Client: The target is a PglD N-terminal domain-containing protein from Algoriphagus, possibly just one domain: MDLVIIGAGKLGEHLVENFSQFNLRYNLLGFVDDNPKLKGKKVAGLPVLGGIDKYLQDKSMAVVVALTSISEKMDCVNRLSSNPRLNFPNLISSGSWISRDCIVGKGNILLNGSLFNFGTTIGNFNSFGQKCSIGHEAVIRDFCFLDEEVSIGGFSFVEDGCKFGKGVQLKQGIRIGKESVIGPLLEIKEDIKPDSHL

My starting design is an 89-residue minibinder: MSLSDEERDELKREELKELIREYDDEELLRFADELRGDDLELVEAALGYAADNPGNEQAIRSVEAVYRRIRRKYGRRADVIRRFLRRLR

Where do they meet?

Consultant: On the target's loops. Binder helices 3 and 4 cover the stretch around target Ile103 and reach Asn87 through Asn90, while helix 1 faces the target's charged Arg141, Asp142 and Asp160. All structures and binding effects here come from computation, not measurement.

Client: Binder Val66, in helix 4, rests against target Ile103. How would alanine in place of Val66 change the interaction?

Consultant: It would strengthen it greatly, by prediction. Alanine still touches Ile103, while binder Tyr49 gains contact with target Val104, and binder Gln58 with target Ile98. The smaller side chain probably lets the helices settle closer. This becomes the working design.

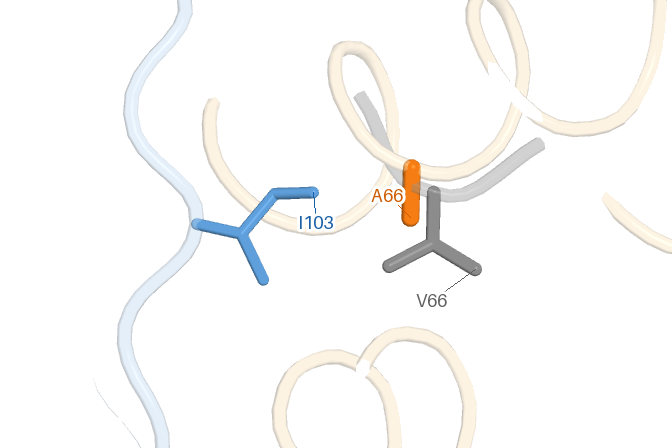
Alanine (orange) in place of binder Val66 (gray), beside target Ile103 (blue). Throughout, dashed lines are the polar contacts of just the one model drawn; the discussion ignores those that don't recur across predictions.

Client: Binder Arg69, in helix 4, touches target Ile103 and hydrogen-bonds to Thr121 and the backbones of Asp101, Gly119 and Thr120. Briefly: lysine in place of Arg69, and binding?

Consultant: No real predicted effect. Lysine only grazes that patch. Binder Tyr49 gains a hydrogen bond to target Asn90, perhaps compensating, though the contacts just gained with Val104 and Ile98 disappear. Arginine stays.

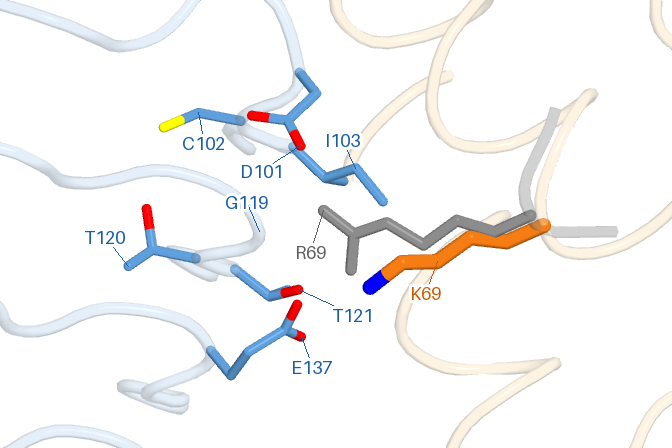
Lysine in place of binder Arg69, near target Asp101, Ile103, Gly119 and Thr121.

Client: Binder Arg8, in helix 1, lies against target Arg141 and forms salt bridges with Asp142 and Asp160. With lysine in place of Arg8, is the binder less sticky?

Consultant: Yes, far less, as modelled. Both bridges go, and lysine sits near the target's like-charged Lys178. A new bridge from binder Glu41 to target Arg141 doesn't make up for it. Arginine's broad, forked tip probably spans the acids as lysine cannot.

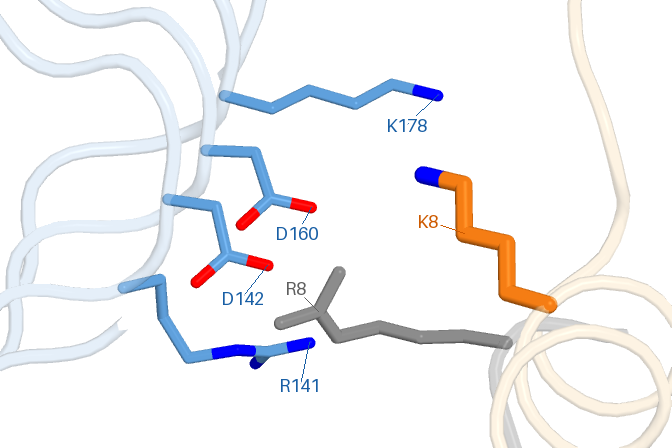
Lysine in place of binder Arg8, with target Arg141, Asp142, Asp160 and Lys178.

Client: Binder Asp52, in helix 3, hydrogen-bonds to target Phe88's backbone and, through its own backbone, to Asn87. What would glutamate in place of Asp52 do?

Consultant: It likely wouldn't change predicted binding. Glutamate keeps the Phe88 bond and bridges to target Lys106 but loses the Asn87 bond, apparently an even trade. Aspartate stays.

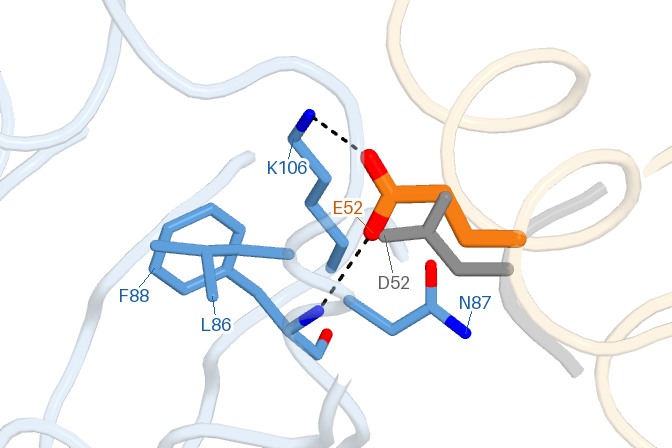
Glutamate in place of binder Asp52, with target Asn87, Phe88 and Lys106.

Client: Binder Ser62, in helix 4, hydrogen-bonds to target Val104's backbone. Threonine in place of Ser62, and binding?

Consultant: Impairs it, in the prediction. The hydrogen bond survives, so the added methyl group may fit poorly this close to the target.

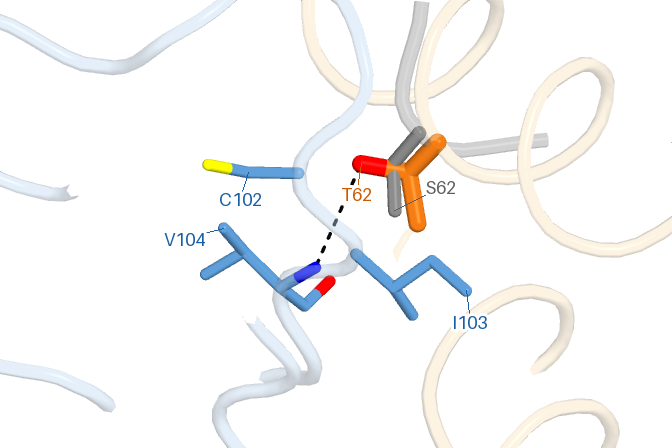
Threonine in place of binder Ser62, beside target Cys102, Ile103 and Val104.

Client: Back to binder Arg8 and its bridges to target Asp142 and Asp160. Does tyrosine in place of Arg8 loosen the hold?

Consultant: Yes, the expected hold is far weaker, and no reliable bound arrangement emerges. A neutral ring cannot form salt bridges, which probably explains the loss.

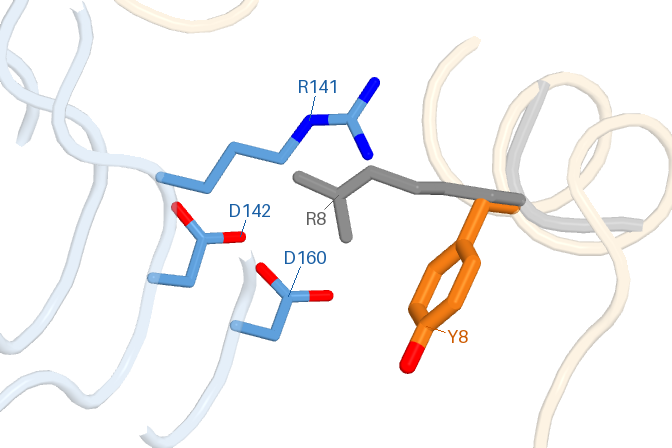
Tyrosine in place of binder Arg8, overlaid on the earlier pose with target Arg141, Asp142 and Asp160.

Client: How would aspartate in place of Ser62, the binder's link to target Val104's backbone, change the interaction?

Consultant: It would weaken it sharply, by prediction, leaving the binder's placement uncertain. Burying a charge against backbone is probably costly, and aspartate cannot donate a hydrogen bond as serine's hydroxyl does.

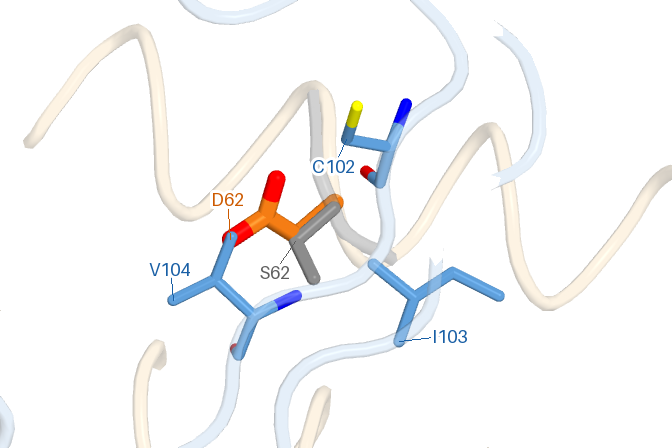
Aspartate in place of binder Ser62, overlaid on the earlier pose beside target Ile103 and Val104.

Client: And alanine in place of Ser62, at that same backbone contact?

Consultant: Predicted binding suffers badly, with no dependable docking. Alanine is small enough but lacks the hydroxyl. Taken together, the substitutions suggest this position needs both compactness and a hydrogen bond, so serine stays.

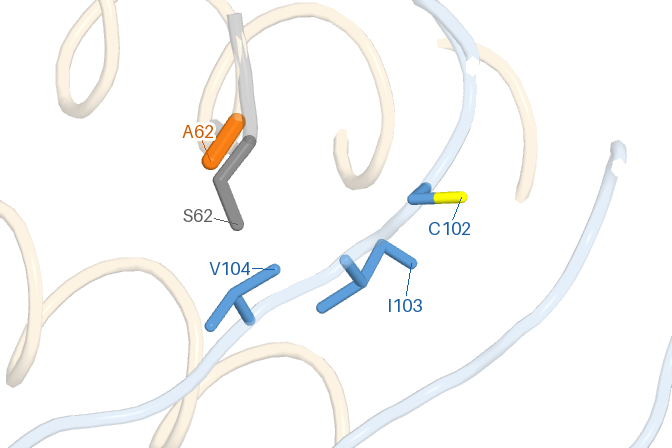
Alanine in place of binder Ser62, overlaid on the earlier pose beside target Ile103 and Val104.

Client: Binder Glu41, in helix 3, sits near the target's similarly negative Asp142. With arginine in place of Glu41, is the binder less sticky?

Consultant: No, about equally sticky, as computed. Arg41 touches target Arg141 and bridges to Asp142 and Asp160, and binder Asp38 meets target Phe157. But binder Arg8 loses its Arg141 packing and Asp142 bridge, so the binder's arginines seem to compete for one patch. Glutamate stays.

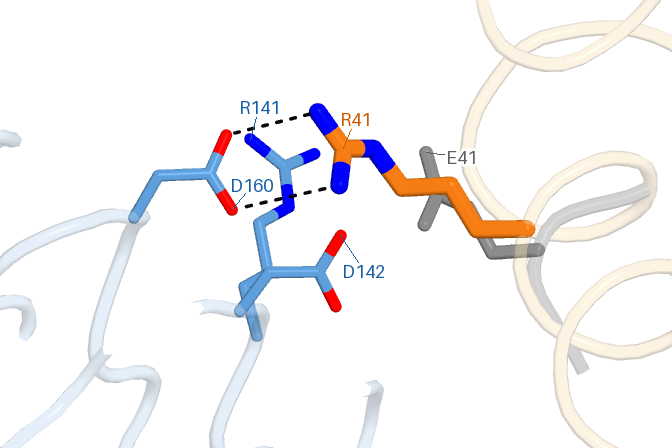
Arginine in place of binder Glu41, with target Arg141, Asp142 and Asp160.

Client: Binder Arg61, in helix 4, is near another positive charge, target Arg100. How would tyrosine in place of Arg61 affect the interaction?

Consultant: Little change is expected. The ring leans on Arg100 and the like-charge pairing is gone, but perhaps neither matters much here. This candidate isn't kept.

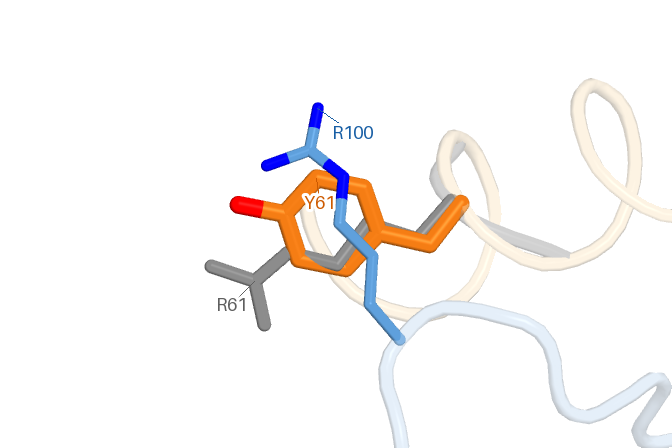
Tyrosine in place of binder Arg61, beside target Arg100.

Client: Binder Ala45, in helix 3, brushes target Val104, Gly105, Lys106, Ile122 and Asn124. Briefly: histidine in place of Ala45?

Consultant: It greatly impairs predicted binding, and the complex has no trustworthy arrangement. Alanine's light contacts probably mark a confined space with no room for a ring.

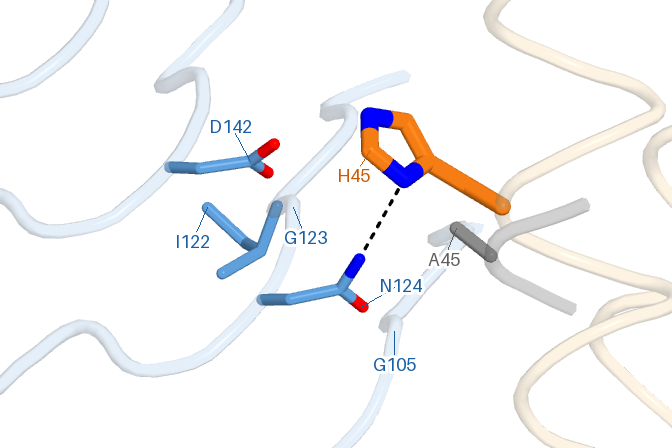
Histidine in place of binder Ala45, with target Gly105, Ile122 and Asn124.

Client: Next door, binder Ala46 just reaches target Ile103 and Val104. Does phenylalanine in place of Ala46 make the binder less sticky?

Consultant: Yes, much less, by prediction, with no clear way to dock. Although those neighbours are hydrophobic, the ring probably crowds them or the binder's own helices.

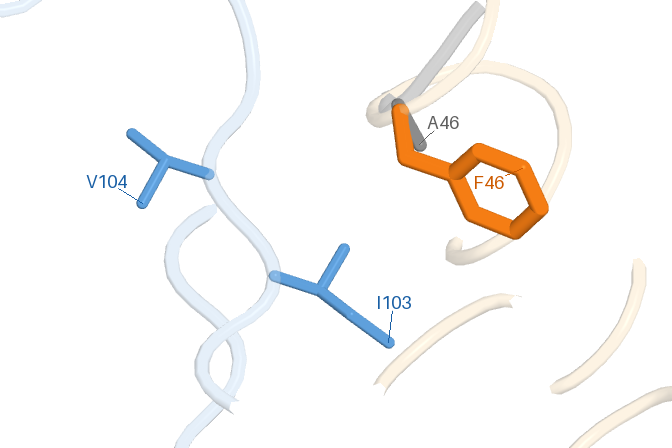
Phenylalanine in place of binder Ala46, overlaid on the earlier pose beside target Ile103 and Val104.

Client: Binder Asp52 still bonds to target Asn87 and Phe88. How would glutamine in place of Asp52 change things?

Consultant: Modelled binding would stay about level. Glutamine touches Asn87 and keeps the Phe88 backbone bond, though the Asn87 bond goes and binder Tyr49 loses contact with target Val104. A negative charge seems optional here, but the working design keeps aspartate.

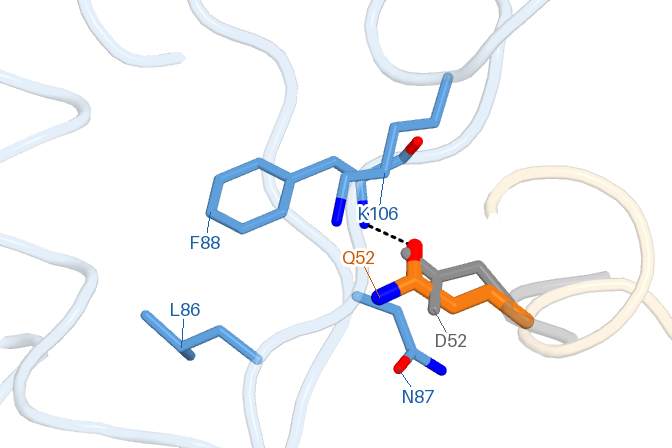
Glutamine in place of binder Asp52, with target Asn87, Phe88 and Lys106.

Client: Binder Gln58, in helix 4, lies against target Ile98. Isoleucine in place of Gln58, and binding?

Consultant: Improves it, as computed. Isoleucine only skims target Ile92 and Ile98, so the contacts don't explain the gain. A nonpolar side chain may simply suit those surroundings better. It joins Ala66 in the working design.

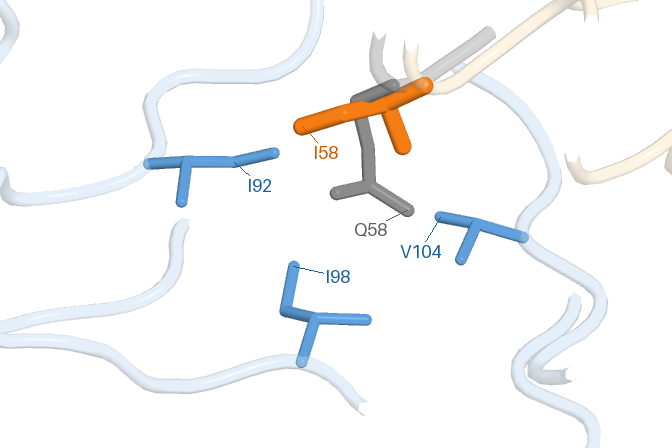
Isoleucine in place of binder Gln58, near target Ile92, Ile98 and Val104.

Client: Binder Asn53, in the loop after helix 3, touches target Pro89. With glutamate in place of Asn53, does the binder become less sticky?

Consultant: No, it is predicted to become stickier. Glutamate keeps the Pro89 contact and adds a hydrogen bond to target Asn90's backbone, plausibly thanks to its longer reach. The working design takes this substitution too.

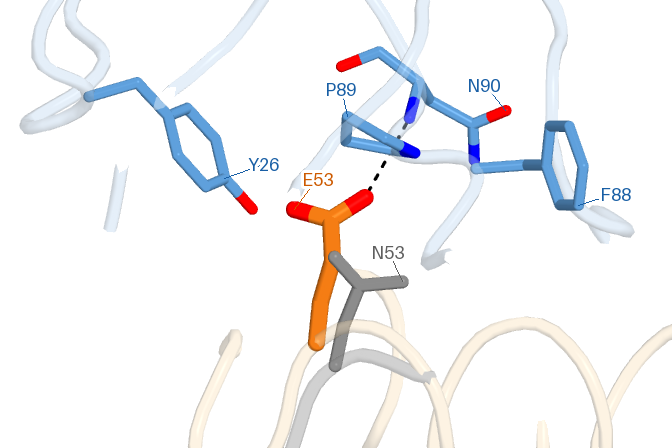
Glutamate in place of binder Asn53, with target Tyr26, Pro89 and Asn90.

Client: Binder Gly48, in helix 3, scarcely meets target Lys106. How would arginine in place of Gly48 change the interaction?

Consultant: It would weaken it severely, as modelled. Arginine presses against the positive Lys106, and binder Asp52 loses its packing on target Asn87 and its bond to Phe88. Repulsion and bulk could both contribute.

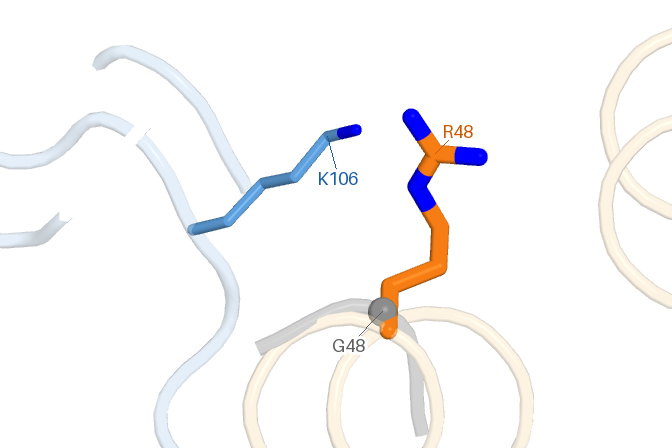
Arginine in place of binder Gly48, beside target Lys106.

Client: In the current working design, Arg69 touches target Ile103 and bonds to Thr121 and the backbones of Asp101 and Gly119. Lysine in place of Arg69 in this setting?

Consultant: Again, essentially no predicted effect. Lysine rests on Ile103 without the hydrogen bonds, suggesting they add little net benefit. Arginine stays.

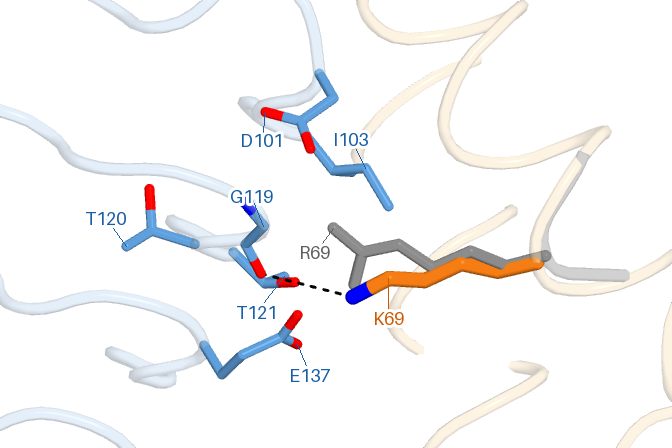
Lysine in place of binder Arg69, with target Asp101, Ile103, Gly119 and Thr121.

Client: Binder Ala46 still lightly contacts target Ile103 and Val104. Does methionine in place of Ala46 loosen the hold?

Consultant: Yes, the computed hold is far weaker, and the binder finds no convincing position. A flexible chain fares poorly just as the ring does, which points to size as the problem.

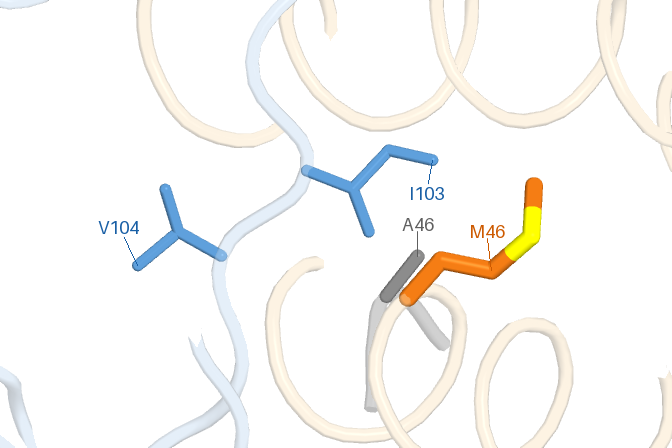
Methionine in place of binder Ala46, overlaid on the earlier pose beside target Ile103 and Val104.

Client: Which candidate comes out best overall?

Consultant: The one with alanine in place of Val66, isoleucine in place of Gln58 and glutamate in place of Asn53. Its predicted binding is far better than the start's, and its interface is modelled with confidence. Its sequence is: MSLSDEERDELKREELKELIREYDDEELLRFADELRGDDLELVEAALGYAADEPGNEIAIRSVEAAYRRIRRKYGRRADVIRRFLRRLR

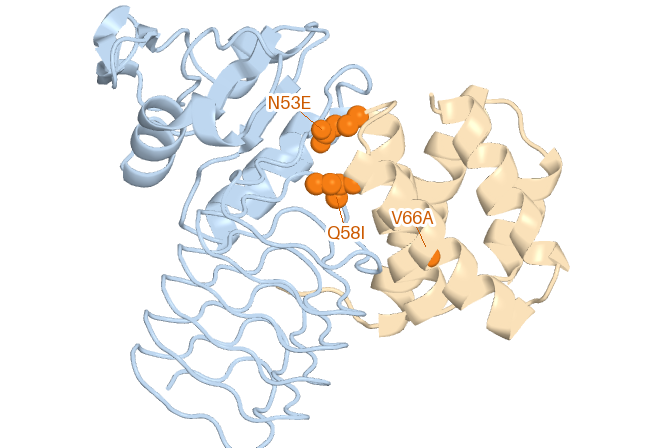
The final complex, with the target pale blue, the binder pale orange and binder Glu53, Ile58 and Ala66 as orange spheres.

Client: So what does this target want from a binder?

Consultant: The predictions favor a close fit against its loops. On the binder, that means small residues at 45, 46, 48 and 66, and serine at 62 to bond with target Val104's backbone. They also favor arginine at binder position 8 for target Asp142 and Asp160, glutamate at 53 for target Asn90's backbone, and isoleucine at 58 near target Ile92 and Ile98. Binder Leu42, Tyr49 and Ala65 supply packing, though no substitution tests them, while positions 41, 52, 61 and 69 tolerate the alternatives tried.

The predictions argue against replacing binder Arg8 or Ser62, even with similar residues, placing a large positive side chain against target Lys106, or adding bulk where a small residue already brushes the target.